Mutating a minibinder against a fungal glutathione transferase

Our target is a glutathione transferase from Agaricineae, or possibly one domain of it: MVSLSSPLSLYAIPAMWVISYYPARVRSSLIKQAAGNYDNVRPRGNVAKILDQKNVSPDLAARIQRVEGAHINGLENLPFFGLAVLAGNLAGLDNVTLNVASGLFLALRVAYNYIYFNQSSRRSAGLRTLTWLASVAVPFYLFVKSASLVNQKTL

We start from this minibinder of 89 residues: SKKEKTIKKIEKALDYAEKKLEKIKKNGGDISPADKLIAVVIGILAIVIIIILAYEADDDDDDEELKKRIKKASKRAKKIIKEVVKILN

This is the structural model for those sequences.
């Protein structure tokens, strides 16, 4: 039976990949709505192409940019989180710590995407930043704990 | 409205979480490691709920009933987190 002490944290790495790439699928859908097509040959150029079109509403253009921002932010944090989880497992951190930390990180990243997709005010941008700070603290904590444990083993 | 639909979904999620947590606590004695995992998932869900409710609470144009529901839901989520921390200690 699966329990809190089960070694589950490695599954969080591919889960974070899914969370990071979900905004890319939303972006593609919004571009298709705006332009009726999507340039698969140069997929990273589609945001710029849409923003150059004069018939795209400012609201839709802003939504595409926010979704793109969420996607890029997820990809920027994936290696830091993934390496932190790997470091914790290799250092021998207990599974309860690894499971709680990785689960919290994933949940905070889902909340981050929710806020960014729906952002409409300066206050919601502040909440997004606080959510991001809370999430980044997790891999930072895991790295520090891992390094501390390794250092204890060599002393 | 979209906000009201979101709050209703949160209230349903809180109902489920509270029932599940009470069931875990009623078994008495030592809480099993599997039940501790469930409690942690519930606690993490409650943290996400608080963040989403903070996002939804940033509009002074909401009617007073909706404001009261958001505040009550936030209190429920905070209580759940406290109970989960007690279970883990």
């Amino acid at each position: 039976m699966v329990s809190l002490s089960s070694p589950l944290s490695l599954y969080a790495i591919p889960a974070m990949w899914v969370i990071s790439y979900y905004p890319a699928r939303v972006r593609s859908s919004l571009i298709k709505q705006a332009a009726g097509n999507y340039d698969n040959v140069r997929p990273r150029g589609n945001v710029a192409k849409i923003l150059d079109q004069k018939n795209v509403s400012p609201d839709l253009a802003a939504r595409i940019q926010r979704v793109e921002g969420a996607h890029i932010n997820g990809l920027e944090n994936l290696p830091f989180f993934g390496l932190a989880v790997l470091a914790g497992n290799l250092a021998g951190l207990d599974n309860v710590t690894l499971n709680v930390a990785s689960g919290l990180f994933l949940a905070l990243r889902v909340a981050y995407n929710y806020i960014y997709f729906n952002q409409s005010s300066r206050r919601s941008a502040g909440l997004r930043t606080l959510t991001w700070l809370a999430s980044v603290a997790v891999p930072f904590y895991l790295f520090v704990k891992s390094a501390s444990l390794v250092n204890q083993k060599t002393l | 409205s979209k906000k009201e639909k979101t709050i209703k979904k949160i209230e349903k999620a809180l109902d489920y979480a509270e029932k599940k947590l009470e069931k875990i606590k009623k078994n008495g004695g030592d809480i099993s490691p599997a039940d501790k995992l469930i409690a942690v998932v519930i606690g993490i869900l409650a943290i996400v709920i608080i963040i989403i409710l903070a996002y939804e609470a940033d509009d002074d144009d909401d009617d007073e009933e909706l404001k009261k529901r958001i505040k009550k839901a936030s209190k429920r989520a905070k209580k759940i987190i406290k109970e989960v921390v007690k279970i883990l200690n």

Let's walk along the site. The binder's second helix begins beside the target's N-terminal loop, M1 to L4. Its middle lies on a largely nonpolar helical surface running from target V100 to A111, and its far end reaches more polar ground around target Y114, N118 and R123. Every structure and binding outcome here comes from computation, and none has been measured. We make each mutant from the best design so far and compare it with that design.

1. We begin with L37T, early in the binder's second helix, where leucine rests against target V2, S3 and L4. The result is a large predicted loss, and no reliable bound structure emerges. Threonine is shorter and more polar, so it probably cannot cover this loop as leucine does.

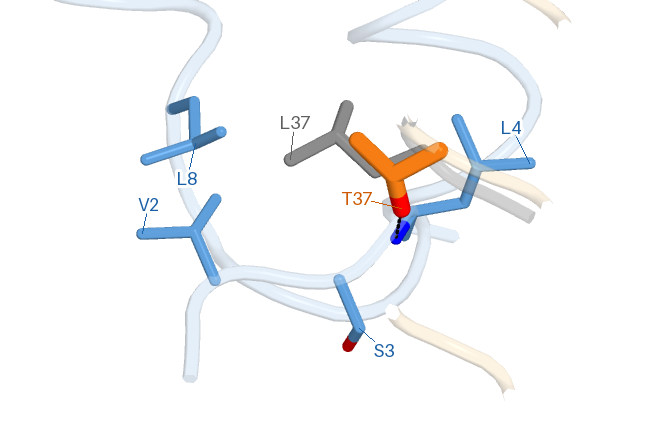
L37T beside target V2, S3, L4 and L8, with the old side chain in gray, the new one in orange and target residues in blue. Throughout, dashed lines are the polar contacts of just the one model drawn; some don't hold up in repeat predictions, and the text doesn't count them.

2. Next is P33N, a turn earlier in the helix, where the binder's proline makes a backbone-to-backbone hydrogen bond with target L4. Predicted binding is essentially unchanged, and we keep proline. Asparagine makes the same bond, which is reasonable for an interaction between main-chain atoms.

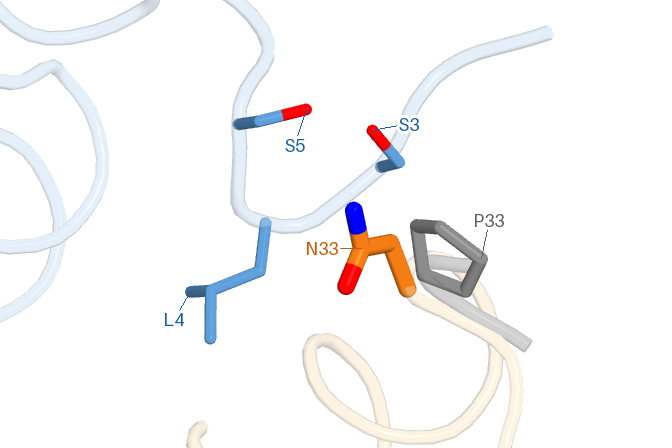
P33N with target S3, L4 and S5.

3. V48N takes us to the middle of the helix, where the binder's valine touches target A107. Here we get a large predicted loss. The mutant cannot be placed on the target with confidence. A likely reason is that an amide on this nonpolar patch gives up water without finding new hydrogen-bond partners.

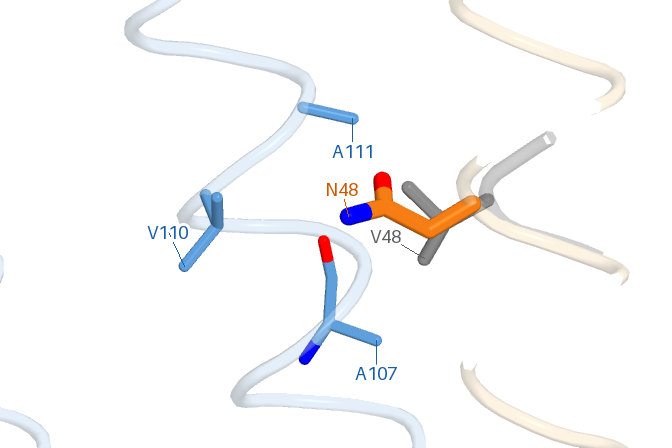
V48N with target A107, V110 and A111.

4. With A34L we enlarge a binder alanine that lies against target M1. This gives a predicted loss, with no dependable binding arrangement. There may be too little room for leucine beside the target's N terminus, though we have no contacts with which to check that.

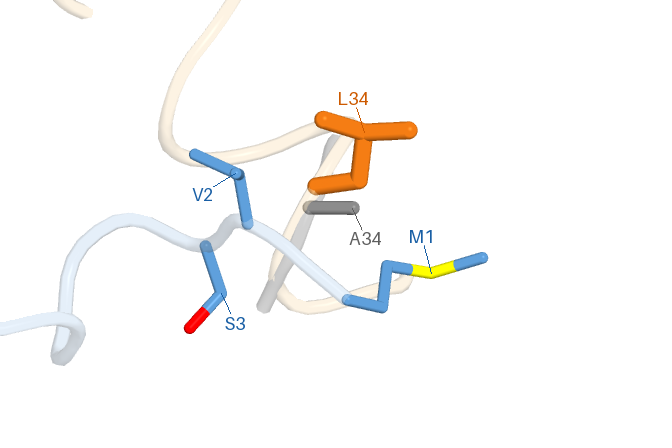
A34L near target M1, V2 and S3.

5. L37F puts an aromatic ring in place of the binder leucine that meets target V2, S3 and L4. The prediction is a loss, and the way this mutant sits is uncertain. Phenylalanine is hydrophobic too, so its broad, rigid shape may be what fits poorly against the loop.

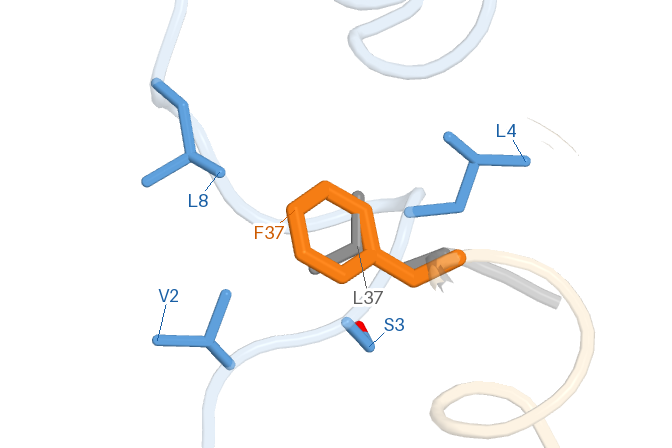
L37F with target V2, S3, L4 and L8.

6. Now consider G29S, in the binder loop before the second helix, where glycine has no persistent contact with the target. It brings a predicted gain, and we carry S29 forward. Serine makes no lasting contact either, so the interface does not explain the result. Perhaps a less flexible loop helps to position the helix.

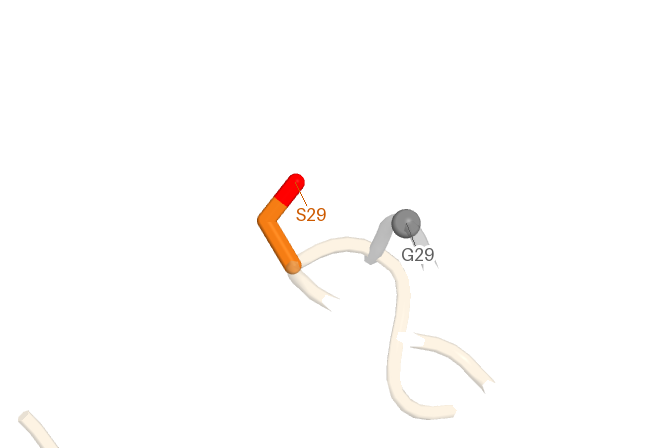
G29S in the binder loop, with no target residue close enough to be drawn.

7. I44N replaces a mid-helix binder isoleucine that lies against target G103 and L104. We see a large predicted gain, and the best design so far becomes G29S/I44N. Asparagine rests on target A107 instead. Farther along, binder I51 picks up target I115, and binder D58 forms a salt bridge with target R123. One reading is that removing isoleucine, which branches right beside the backbone, lets the helix settle differently. The gain need not come from polarity.

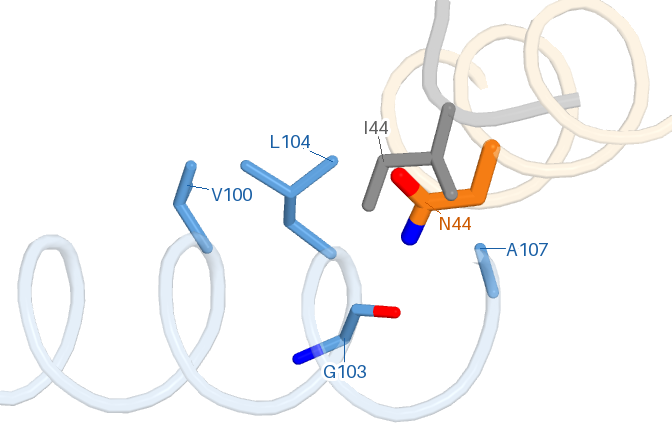
I44N with target V100, G103, L104 and A107.

8. L37N brings the same amide to the binder's L37, which by now touches target L8 as well as V2, S3 and L4. The predicted loss is large, and we have no trustworthy model of the complex. Asparagine roughly shares leucine's outline, which suggests that this position needs a nonpolar surface as well as a suitable shape.

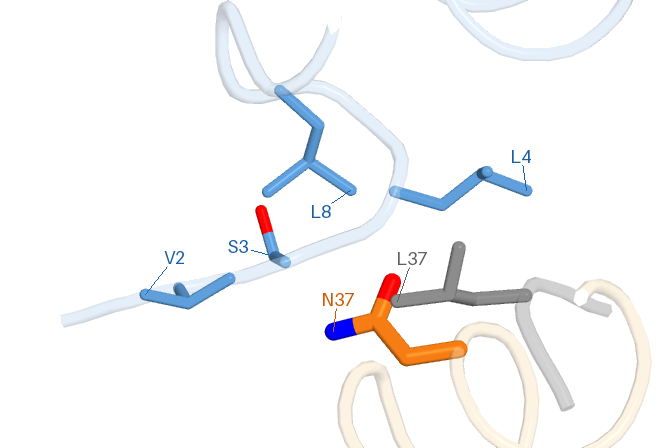
L37N among target V2, S3, L4 and L8.

9. Toward the far end of the helix, E56A removes a binder carboxylate that hydrogen-bonds to target Y114. A large predicted loss follows, leaving the binder without a well-defined placement. Alanine cannot accept a hydrogen bond from the tyrosine hydroxyl, so that bond plausibly helps to hold this end in register.

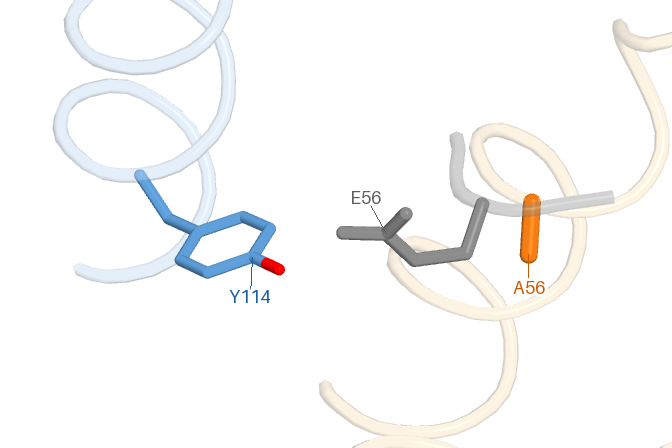
E56A opposite target Y114.

10. L37R introduces a long, positively charged side chain where the binder's leucine meets target V2, S3, L4 and L8. This comes out as a large predicted loss. No convincing complex is modelled, presumably because a charge is costly to bury among these mostly nonpolar neighbors.

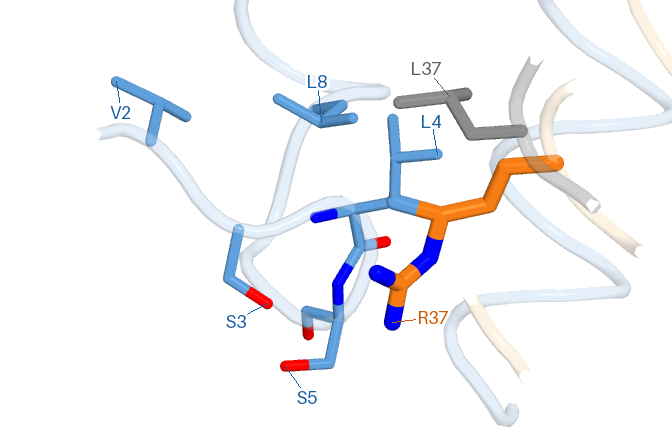
L37R with target V2, S3, L4, S5 and L8.

11. D58E lengthens the binder aspartate at the end of the helix, which lies against target R123 and forms a salt bridge with it. The prediction holds about level, so we keep aspartate. Glutamate still touches R123 but gives up the bridge. Meanwhile, binder E56 and D59 pair with target R123, and binder D61 with target R122. These acidic residues may be able to stand in for one another, with little net effect.

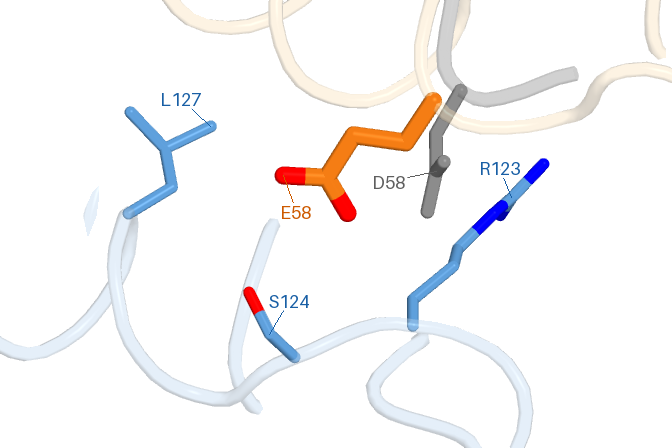
D58E near target R123, S124 and L127.

12. In L37V, a smaller hydrocarbon replaces the binder leucine that contacts target V2, S3, L4 and L8. We get a large predicted loss. Valine keeps V2, S3 and L4 but misses L8. Binder P33 now touches target S3 and loses its backbone bond to L4, while binder A34 and V40 part from target M1 and V100, respectively. Leucine's reach and shape seem to support this whole end of the interface.

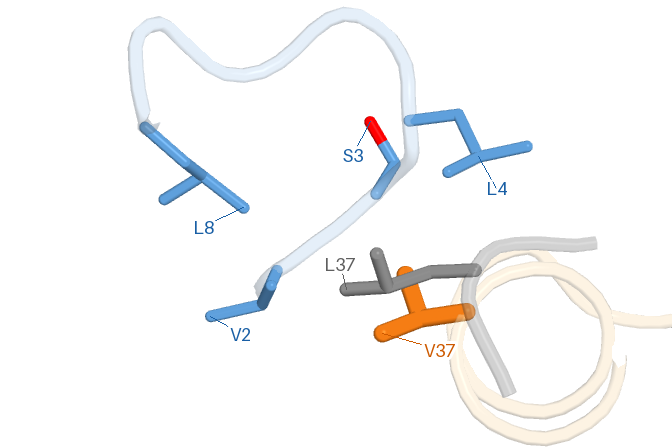
L37V alongside target V2, S3, L4 and L8.

13. V48L adds a carbon to the binder side chain that sits on target A107. The outcome is a predicted loss. Leucine moves over to target V110 and A111, binder I47 gains target L104, and binder N44 comes off A107. The longer side chain may nudge the helix away from A107, and the new contacts apparently do not compensate.

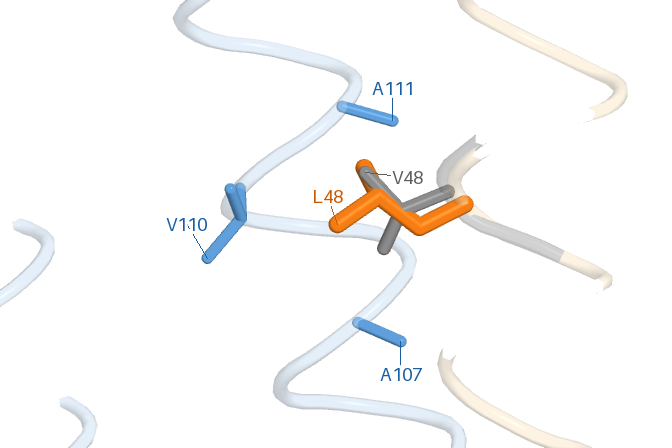
V48L with target A107, V110 and A111.

14. With P33A we remove the ring of the binder proline whose backbone hydrogen-bonds to target L4. It registers as a predicted loss. Alanine retains the bond, so the contacts offer no explanation. Asparagine was tolerated here, and both it and proline often suit the start of a helix, so local backbone preferences might matter.

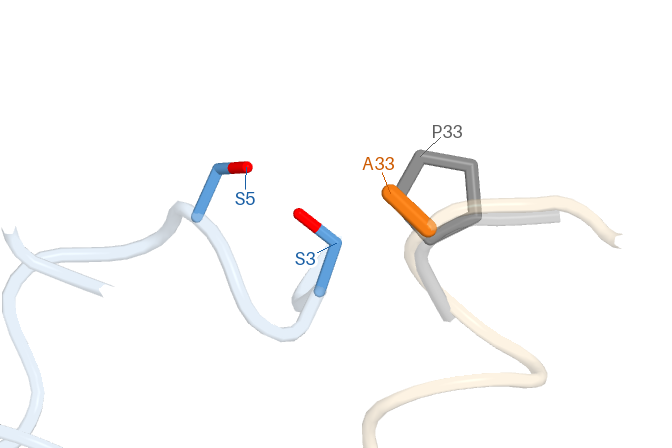
P33A near target S3 and S5.

15. K36M exchanges a binder lysine, lying against target L4, for an uncharged residue of similar length. The calculation predicts a large loss and finds no reliable placement. Methionine ought to pack well on a leucine, so that contact alone does not account for the result. Lysine's charge or its preference for water may matter here.

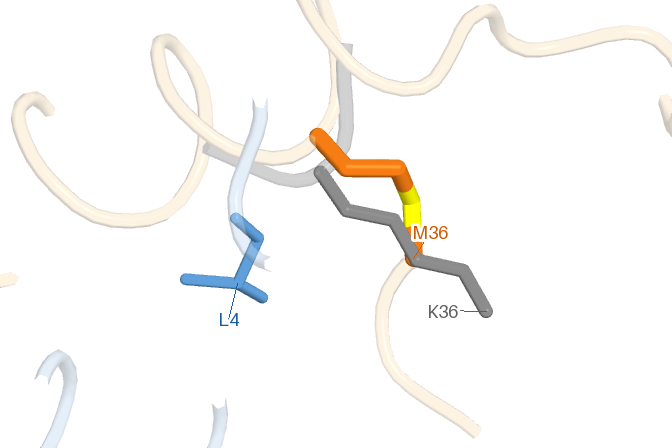
K36M beside target L4.

16. N44A trims the binder asparagine that rests on target A107 down to a methyl group. This yields a predicted loss. Alanine only grazes target G103 and A107, and is probably too short to fill the space over these small residues.

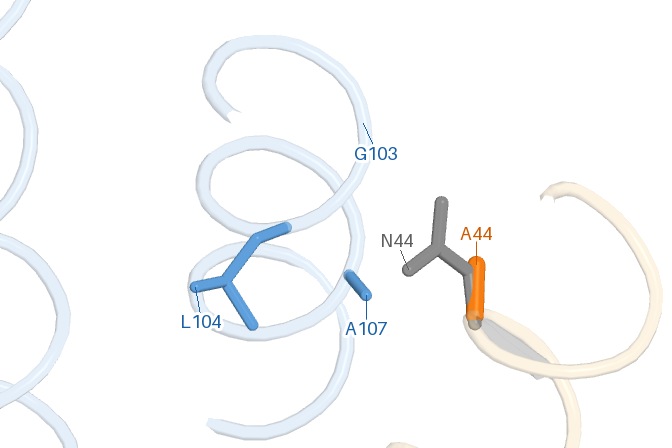
N44A with target G103, L104 and A107.

17. N44L swaps that same binder asparagine, against target A107, for a hydrocarbon of similar shape. There is a predicted gain, and L44 joins S29 in the best design so far. Leucine spans target G103, L104 and A107, although binder D58 loses its salt bridge with target R123. Like asparagine, leucine branches one carbon farther out than isoleucine and reaches farther than alanine. It likely keeps that favorable geometry while better matching the nonpolar surface.

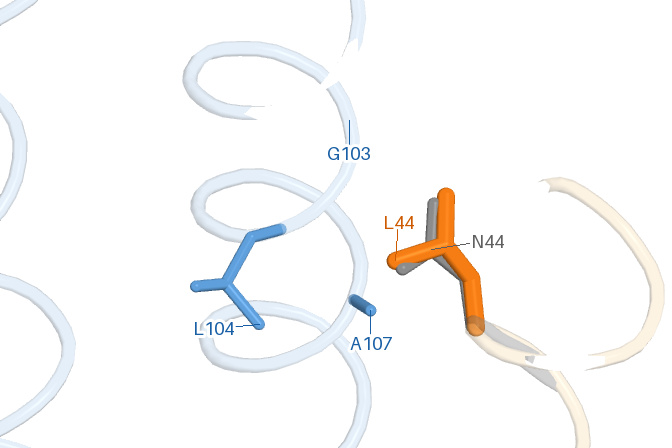
N44L with target G103, L104 and A107.

18. V48E places a negative charge where the binder's valine meets target A107. The mutation produces a large predicted loss. Glutamate lies on target V110 instead, binder I47 gains target L104, and binder L44 loses A107. This resembles the rearrangement in V48L, probably with the added cost of a carboxylate on a nonpolar surface.

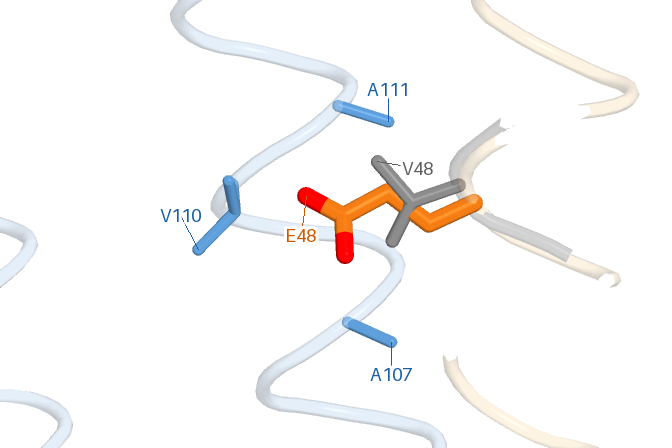
V48E with target A107, V110 and A111.

The best design overall is G29S/I44L, which shows a large predicted gain over the start and has a confidently modelled interface. Here is its sequence: SKKEKTIKKIEKALDYAEKKLEKIKKNGSDISPADKLIAVVIGLLAIVIIIILAYEADDDDDDEELKKRIKKASKRAKKIIKEVVKILN

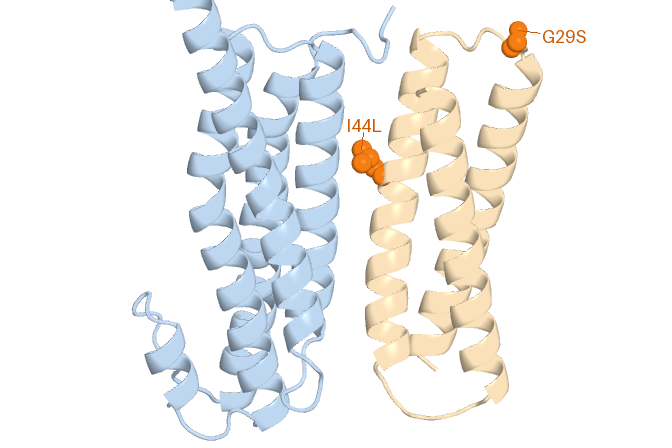
The whole final complex, with the target in pale blue, the binder in pale orange and the side chains of G29S/I44L as orange spheres.

So what does this target want from a binder? The predictions favor a helix with a closely fitted nonpolar face and hydrogen bonds at either end. At the target's N-terminal loop, they favor leucine at binder position 37, reaching V2, S3, L4 and L8. The smaller, aromatic, polar and charged replacements we see there all bring predicted losses. Nearby in the binder, they prefer lysine to methionine at 36 and alanine to leucine at 34. Proline or asparagine serves at 33, where the backbone bonds to target L4, and serine is preferred to glycine at 29, outside the interface.

In the middle, shape appears to count as much as hydrophobicity. Binder position 44 does best with leucine over target G103, L104 and A107, followed by asparagine, with isoleucine and alanine both less favored. Position 48 favors a compact valine on target A107, and the predictions argue against longer or polar side chains there.

At the far end, they favor keeping binder E56 as a hydrogen-bond partner for target Y114. Binder I51, I52, A54 and Y55 also pack against this half of the site, though no mutation tests them. Acidic binder residues pair with target R123, but the partner varies, and extra salt bridges need not improve predicted binding. Above all, the predictions favor preserving the E56 hydrogen bond and keeping charge, polarity and ill-fitting shapes away from binder positions 37 and 48.